# Designing a minibinder against Protein C10

The target is Protein C10 from the planthopper family Delphacidae, and the sequence used may be just one domain of it.

Target sequence: MAMSDSNVNFTVETAKAALTDILATLNNEENSTKLEEAKENVGNDMLKMMQYIFPLVVQIQMDVIKKYGFADNREGIIQFTQHIVAMEKEDPCIADLHSQLRAIFLPPVSIATAASL

Starting binder, a 93-residue miniprotein: SKEIEEYIKLLEKYVDELEEMVEGDDKLAKRIIRAARKAIRLLRRARSRARFRRLKKIAQKLLFLLYYLIRGGDPKKAAEVLEVVEEEVEAEQ

Backbone model:
């Protein structure tokens, strides 16, 4: 029998390792270069950002969570995210790590701009 | 126009993704999905450049909210933005 489903034995400690791994992978030389080049090509166009930047970040995340037993696909990302959202309610370290990850996707400037309208 | 169709396509994609992700009674997600579906209908009926420009701003905020929640964003921050967006959608109906 092949290995079991991605959410078996996913603990708070494994979640911390996975979030740390995602952040480190996003900040490594190869990916930070890819992200910087993509940002220059997109500029400040929100539609292009949604089309090009966000999928690149999602792909990096998918590559990492595979190592932690999640499927390398849309359902794996959803399941991973659901676990993190549940855990962050009760673990401040998970909440902090997840907040750092969100800062890459949704910077505070965008929230403040929308609120000021 | 081609730009209108791009916004509708992306809105529909992220609505489907958020809807599949939500458990039972996630009220915030349901509010965002309802607002996004209203925006899609308004976009399909837009006949002037001025109306499209207003709807485009609304669509961009909704795409941001949909993606933010799909990626596990902070519900309190999303709710703050959604209140503004819901009023904007209502004004365009």
């Amino acid at each position: 029998m092949a290995m079991s489903d991605s959410n078996v034995n996913f603990t708070v400690e494994t979640a911390k390792a996975a979030l740390t791994d995602i952040l480190a992978t996003l900040n490594n030389e190869e990916n930070s270069t890819k992200l910087e080049e993509a940002k220059e090509n997109v500029g400040n166009d929100m539609l292009k950002m949604m089309q090009y930047i966000f999928p690149l970040v999602v792909q990096i995340q998918m590559d990492v969570i595979k190592k932690y037993g999640f499927a390398d696909n849309r359902e794996g990302i959803i399941q991973f995210t659901q676990h993190i959202v549940a855990m962050e309610k009760e673990d401040p370290c998970i909440a902090d790590l997840h907040s750092q990850l969100r800062a890459i996707f949704l910077p505070p400037v965008s929230i403040a701009t929308a609120a000021s309208l | 126009s081609k730009e209108i169709e791009e916004y509708i396509k992306l809105l529909e994609k992220y609505v489907d993704e958020l809807e599949e992700m939500v458990e039972g009674d996630d009220k915030l997600a349901k509010r965002i999905i309802r607002a996004a579906r209203k925006a899609i209908r308004l976009l399909r009926r837009a006949r002037s450049r001025a109306r499209f420009r207003r709807l485009k701003k609304i669509a961009q905020k909704l795409l941001f909210l949909l993606y933010y929640l799909i990626r596990g964003g902070d519900p309190k921050k999303a709710a703050e933005v959604l209140e503004v967006v819901e009023e904007e959608v209502e004004a365009e109906q």

The site is built from helices and loops, with nonpolar target residues such as M46, L47, M50, F54 and L106 alongside polar ones such as Q61, R74 and R102. All structures and binding effects described here come from computation, not experiment.

Each round makes one or more substitutions in the template, meaning the best design so far. The first template is the starting binder, which has no reliably predicted position on the target.

## Round 1: Y68K

What happens when binder Y68, in helix 3, becomes lysine?

Result: The substitution is predicted to be deleterious. It trades an aromatic ring for a flexible, charged chain, but neither version docks reliably, so contacts cannot explain the difference. Y68 stays.

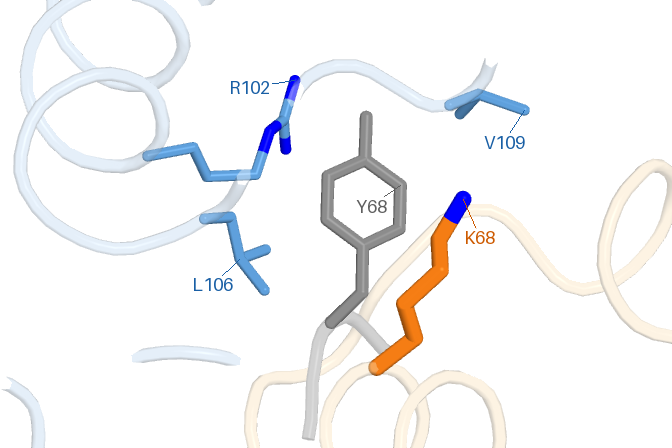
Y68K with target R102, L106 and V109, showing the old side chain in gray, the new one in orange and target residues in blue. Only one of the repeated predictions is pictured each time, with dashes for its possible hydrogen bonds; the text follows the consensus of the predictions, so the two can differ.

## Round 2: E17Y and Y68V

How does the binder fare with tyrosine at position 17 in helix 1 and valine at 68?

Result: The pair is predicted to be deleterious. The binding position remains uncertain, leaving no contacts to interpret, and the template is unchanged.

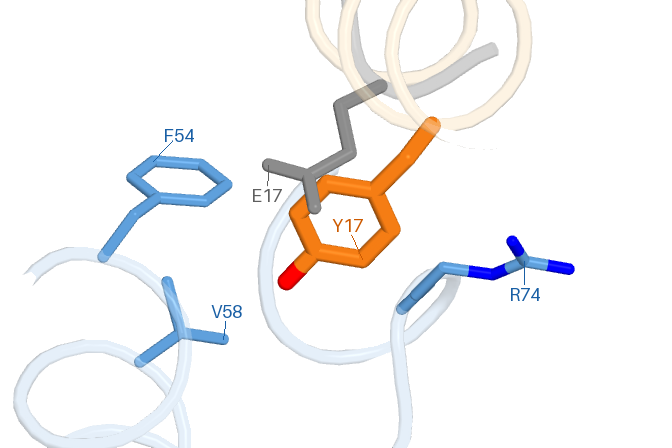
E17Y with target F54, V58 and R74, the old binder overlaid on the new pose.

## Round 3: Y14L, I70V and R71Q

What follows from Y14L in helix 1 together with I70V and R71Q in helix 3?

Result: The combination is predicted to be beneficial, and a defined binding position emerges. Binder L14 rests against target L47, and V70 grazes T81. Binder Q71 hydrogen-bonds to target Q61, makes a backbone hydrogen bond with H98 and lies against F105.

Glutamine can both donate and accept hydrogen bonds, and may suit this spot better than a longer, charged arginine, though no substitution can be credited alone. All three enter the template.

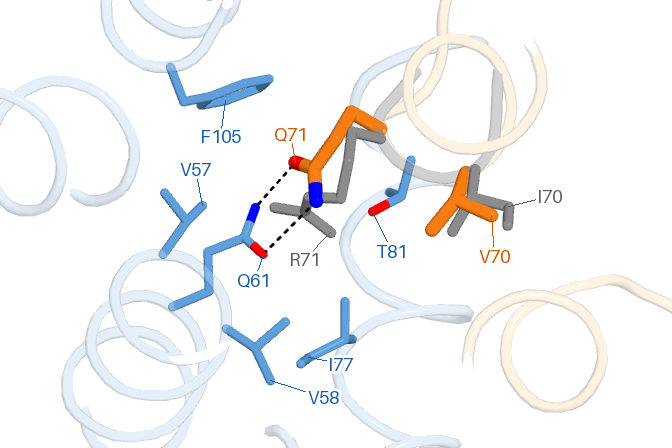
R71Q and I70V with target V57, V58, Q61, I77, T81 and F105.

## Round 4: M21D, Y67W and G72S

What is the effect of M21D in helix 1, Y67W in helix 3 and G72S in the following loop?

Result: The predicted effect is deleterious, and the binder no longer docks reliably. In the template, M21 lies against target R74 and I77, Y67 meets M50, F54 and F105, and G72 lightly contacts several residues, including H98 and R102. A charge replacing methionine, a bulkier ring or a less flexible loop could each be responsible. None is kept.

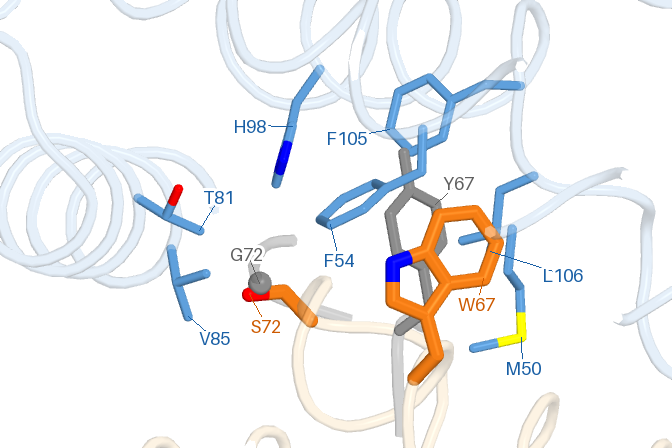
Y67W and G72S with target M50, F54, T81, V85, H98, F105 and L106.

## Round 5: L11E and K56E

What do glutamates at binder positions 11 (helix 1) and 56 (helix 3) do?

Result: They are predicted to be deleterious, with the binding position again becoming uncertain. Binder L11 sits against target L47, whereas K56 has no lasting contact. Putting a charge in place of the nonpolar leucine is a plausible cause, although it is not tested alone. The template stands.

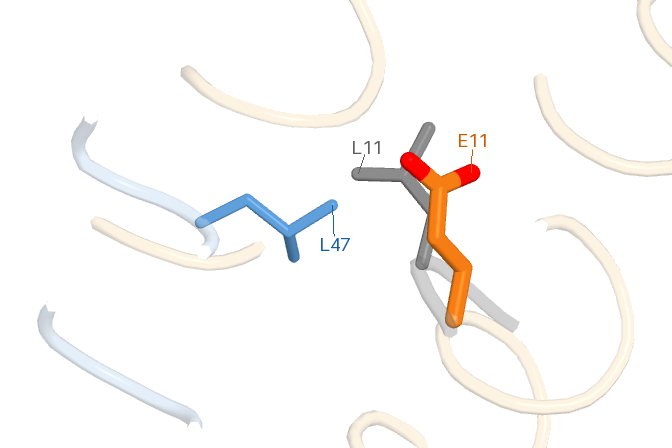
L11E with target L47.

## Round 6: E23W

How does tryptophan compare with glutamate in the loop after binder helix 1?

Result: E23W is predicted to be beneficial and joins the template. E23 hydrogen-bonds to target Q82; W23 gives up that bond but lies against both Q82 and I78. Removing a charge near nonpolar I78 may help.

Other contacts shift too. Binder L14 gains target M50 and K61 bonds to the A114 backbone, while L18, Q60 and F64 lose their contacts with F54, L47 and M50, respectively.

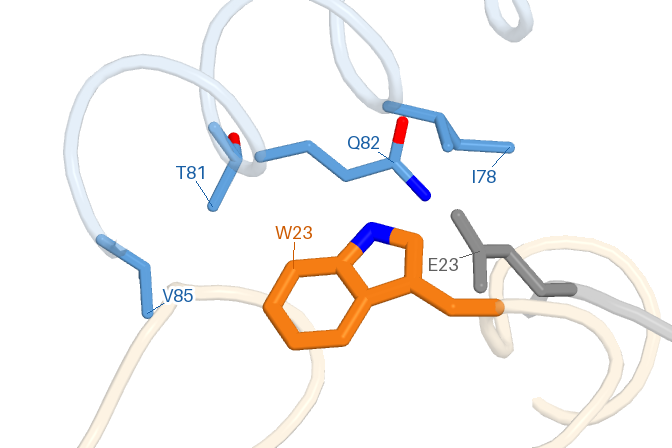
E23W with target I78, T81, Q82 and V85.

## Round 7: K57E and K77H

What comes of replacing the binder lysines at 57 (helix 3) and 77 (helix 4) with glutamate and histidine?

Result: A deleterious effect is predicted, so both lysines stay. Position 57 grazes target L117 either way, and H77 loses the faint contact of K77 with V109. Binder M21 and Y67 even gain contacts with target F54 and M50, so the interface offers little explanation.

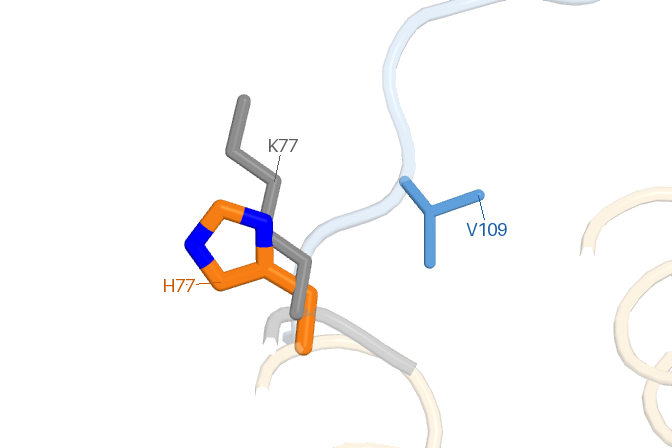
K77H with target V109.

## Round 8: Q60N

What happens when the amide side chain at binder position 60, in helix 3, is shortened by one carbon?

Result: Q60N is predicted to be beneficial and is carried forward. Q60 only brushes target M46, whereas N60 nestles against it and hydrogen-bonds to the backbone of N44 and M46. The shorter chain probably holds its amide at the right distance from this target loop. Binder L63 and K77 also settle against target L47 and V109, while K61 loses its bond to A114.

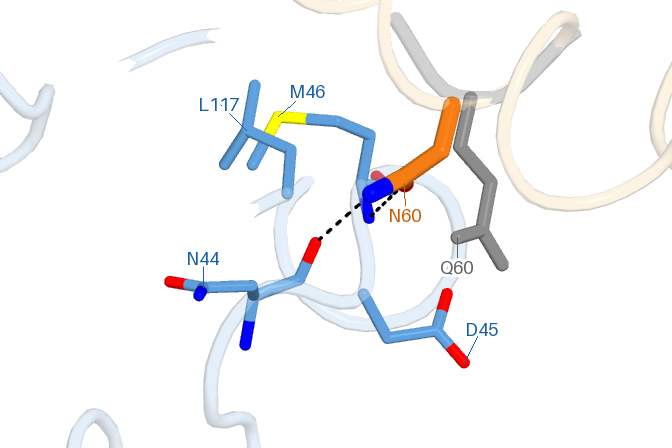
Q60N with target N44, D45, M46 and L117.

## Round 9: W23G and K76E

How does the binder respond to glycine at loop position 23 plus glutamate at 76 in helix 4?

Result: The pair is predicted to be beneficial, and both enter the template. W23 covers target I78, T81, Q82 and V85, while G23 only skims I78 and Q82. Position 76 has no lasting contact in either form. The large ring is evidently dispensable. Glycine may ease the loop's turn, or the charge reversal may help, but contacts do not explain the gain.

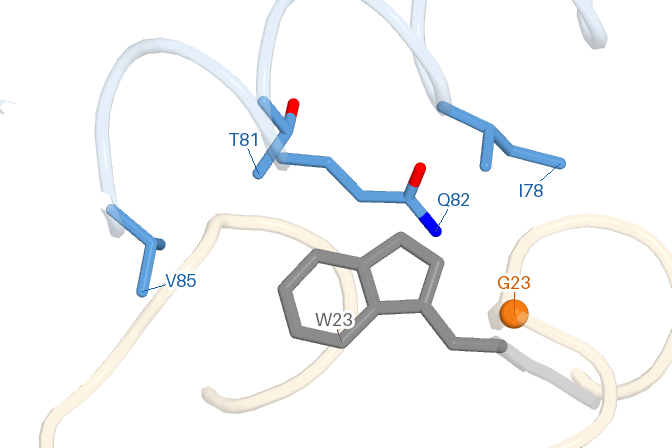
W23G with target I78, T81, Q82 and V85.

## Round 10: L11A

What does trimming binder L11 in helix 1 to alanine do?

Result: L11A is predicted to be strongly deleterious. Both residues make only slight contact with target L47, yet binder L18 leaves M50 and N60 loses its bonds to the N44 and M46 backbone. New contacts from binder K61 to L117 and V81 to A114 do not compensate. Leucine may brace the binder's helices, which would also fit round 5. It is retained.

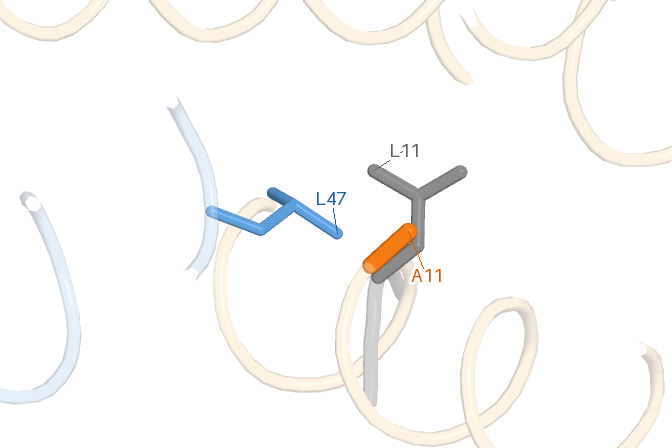
L11A with target L47.

## Round 11: F64S

What if serine replaces binder F64 in helix 3?

Result: The prediction is strongly deleterious, and F64 stays. Its ring lies against target M46, L106, P107, V109 and L117, while serine merely grazes M46, M50 and L106. A small polar side chain probably leaves this nonpolar hollow unfilled. Binder N60 also loses its bonds to the target backbone, and L18 parts from M50.

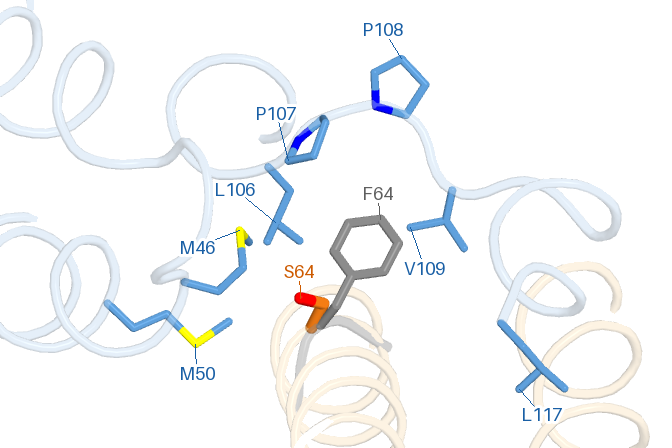
F64S with target M46, M50, L106, P107, P108, V109 and L117.

## Round 12: L18Y

How does tyrosine perform at binder position 18 in helix 1?

Result: L18Y is predicted to be strongly deleterious. L18 rests on target M50, but Y18 finds no lasting contact. Binder L14 and M21 lose L47 and F54, and N60 loses its bond to N44, despite gains that include a salt bridge from binder E17 to target R74. The larger, rigid ring may displace helix 1. The template keeps leucine.

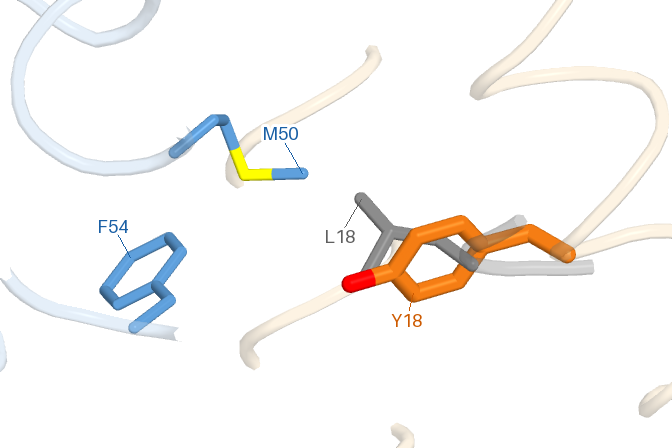
L18Y with target M50 and F54.

## Round 13: K57E and K61I

What is the effect of K57E with K61I, one turn apart in binder helix 3?

Result: Together they are predicted to be strongly deleterious, and neither is kept. K61 lies against target A114, whereas I61 meets L117; E57 only brushes S116 and L117. Binder N60 loses its bond to N44, Q71 its backbone bond to R102, and L63 its contact with L47. Helix 3 may shift, but the blame cannot be assigned, since K57E is paired both here and in round 7.

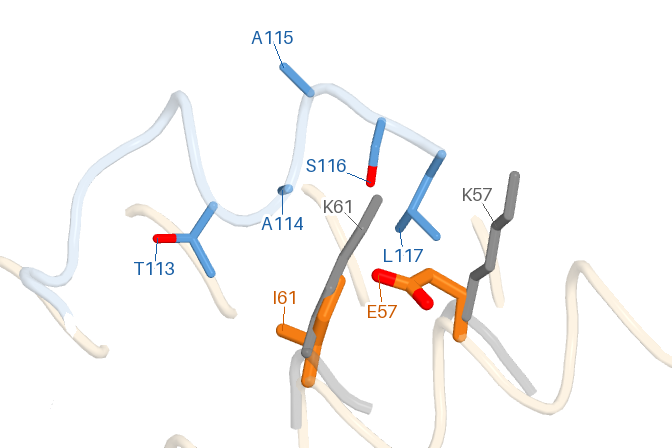
K61I and K57E with target T113, A114, A115, S116 and L117.

## Round 14: E87A and Q93E

What do E87A in helix 4 and Q93E at the binder's C-terminus do?

Result: They are predicted to be neutral. Neither position holds a contact with the target before or after, consistent with the lack of effect. The template remains as it is.

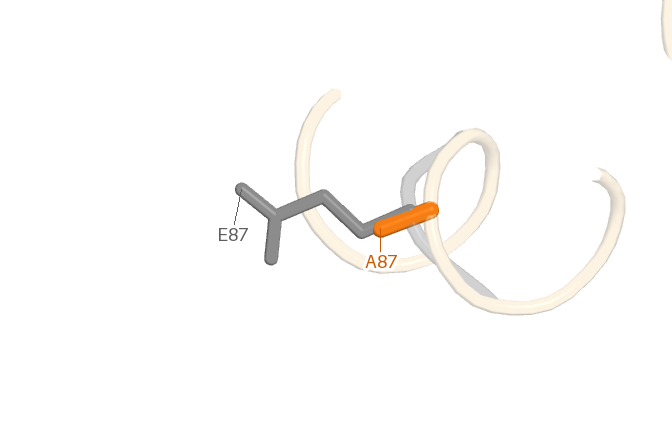
E87A, with no target residue near enough to draw.

## Round 15: K13E and L69M

How does the binder fare with K13E in helix 1 and L69M in helix 3?

Result: A beneficial effect is predicted, and both join the template. Neither position has a lasting target contact in either form, and binder L63 and Y67 lose packing with L47 and M50. Contacts therefore do not explain the gain, which might arise within the binder itself.

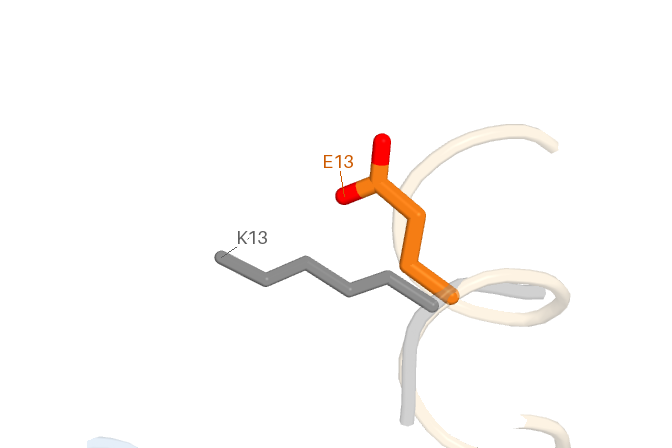
K13E, with no target residue near enough to draw.

## Round 16: M21I and G72F

What follows from isoleucine at 21 in binder helix 1 and phenylalanine at loop position 72?

Result: The pair is predicted to be strongly deleterious, and reliable docking is lost. M21 reaches target F54, V58 and R74, while G72 makes a backbone hydrogen bond with R102. Branched isoleucine may lack methionine's reach, or phenylalanine may crowd the loop. As in round 4, both positions change together, so their effects cannot be separated. Neither is adopted.

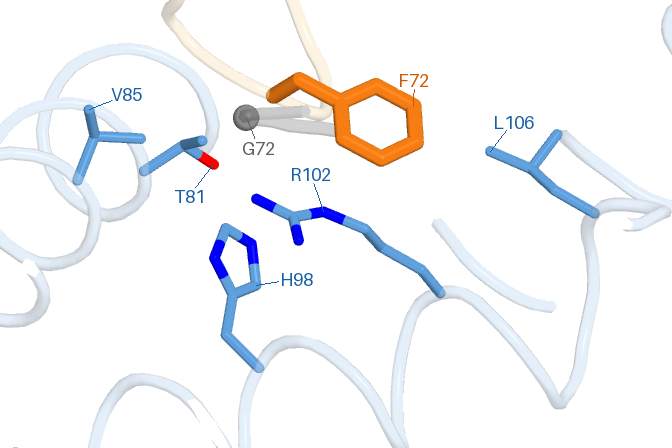
G72F with target T81, V85, H98, R102 and L106.

## Round 17: G23V and N60E

What happens with valine at binder loop position 23 and glutamate at 60 in helix 3?

Result: The computed effect is strongly deleterious, so the template stands. V23 meets target I78 and Q82 more fully than glycine does. E60, however, loses asparagine's bonds to the N44 and M46 backbone and sits near negatively charged D45. Binder E17 and L18 also leave M50, and M21 leaves V58. Lost bonds and charge repulsion are likely causes, though valine may contribute.

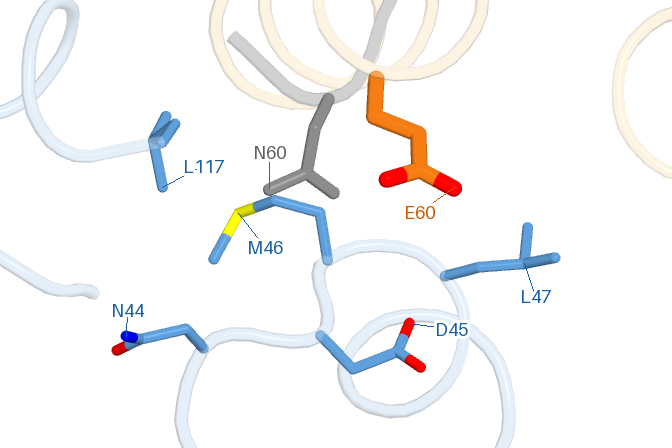
N60E with target N44, D45, M46, L47 and L117.

## Round 18: V22I

What does an extra carbon at binder loop position 22 do?

Result: V22I is predicted to be neutral and is not carried forward. Valine only skims target I78, and isoleucine has no lasting contact, so this marginal contact seems to matter little.

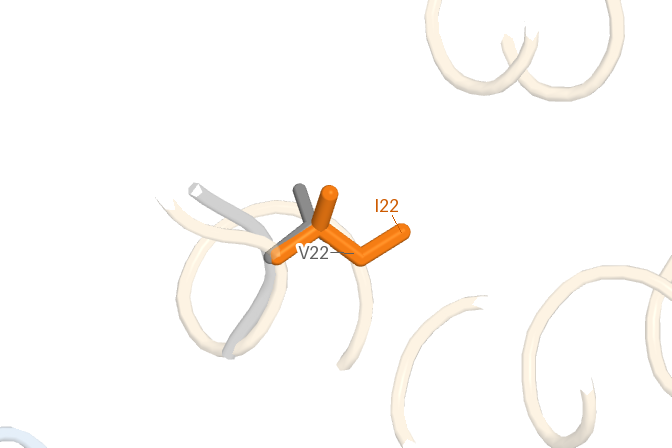
V22I, with no target residue near enough to draw.

## Round 19: L14Q and M21Q

How do glutamines perform at binder positions 14 and 21 in helix 1?

Result: They are predicted to be strongly deleterious, and neither is kept. Q14 retains leucine's contact with target M50 and adds L47. Q21 keeps R74 but exchanges methionine's F54 and V58 for I78. Binder L18 also loses F54, and Y67 its bond to the M46 backbone. Polar amides probably pay a price for shedding water against this nonpolar surface, though neither is tested alone.

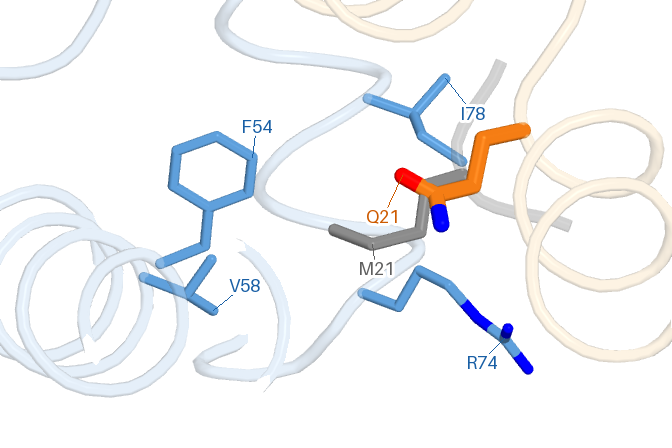
M21Q with target F54, V58, R74 and I78.

## The final design

The best design is the template from round 15, carrying K13E, Y14L, E23G, Q60N, L69M, I70V, R71Q and K76E. It is predicted to be far better than the start, with a confidently modelled interface.

Final sequence: SKEIEEYIKLLEELVDELEEMVGGDDKLAKRIIRAARKAIRLLRRARSRARFRRLKKIANKLLFLLYYMVQGGDPEKAAEVLEVVEEEVEAEQ

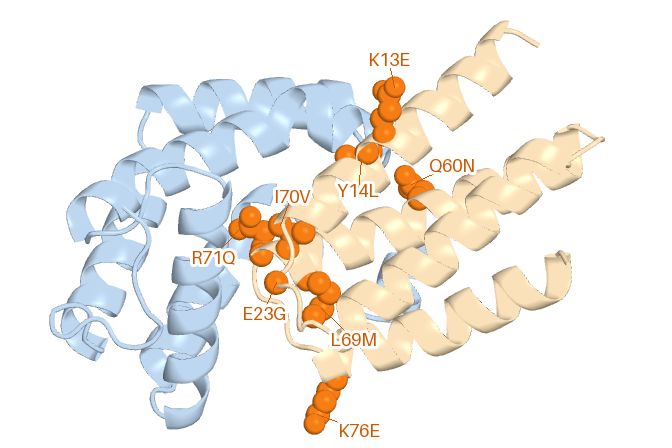
The final complex, with the target in pale blue, the binder in pale orange and side chains that differ from the start as orange spheres.

## What this target wants from a binder

The predictions favor nonpolar side chains along binder helix 1: Y7 and L10 against target L47, L14 and L18 against M50, and L18 and the long, flexible M21 against F54. Binder L11 seems to support this face, and E20 adds a salt bridge to target R74.

On helix 3, they favor a large nonpolar ring at 64, between target M46 and the loop containing L106 and V109. Binder Y67 lies against target M46, M49, F54 and L106 and hydrogen-bonds to the backbone, while Y68 meets R102 and V109. Neutral amides supply polar anchors: N60 for the target's N44 and M46 backbone, and Q71 for Q61, H98 and R102. Binder G72 adds a backbone bond to R102, and V81 and V84 of helix 4 cover target I111.

The predictions argue against shrinking L11 or F64 and against tyrosine at 18. On evidence from combined substitutions, they also disfavor polar residues at 14 and 21, larger residues at 72 and a negative charge at 60, beside target D45.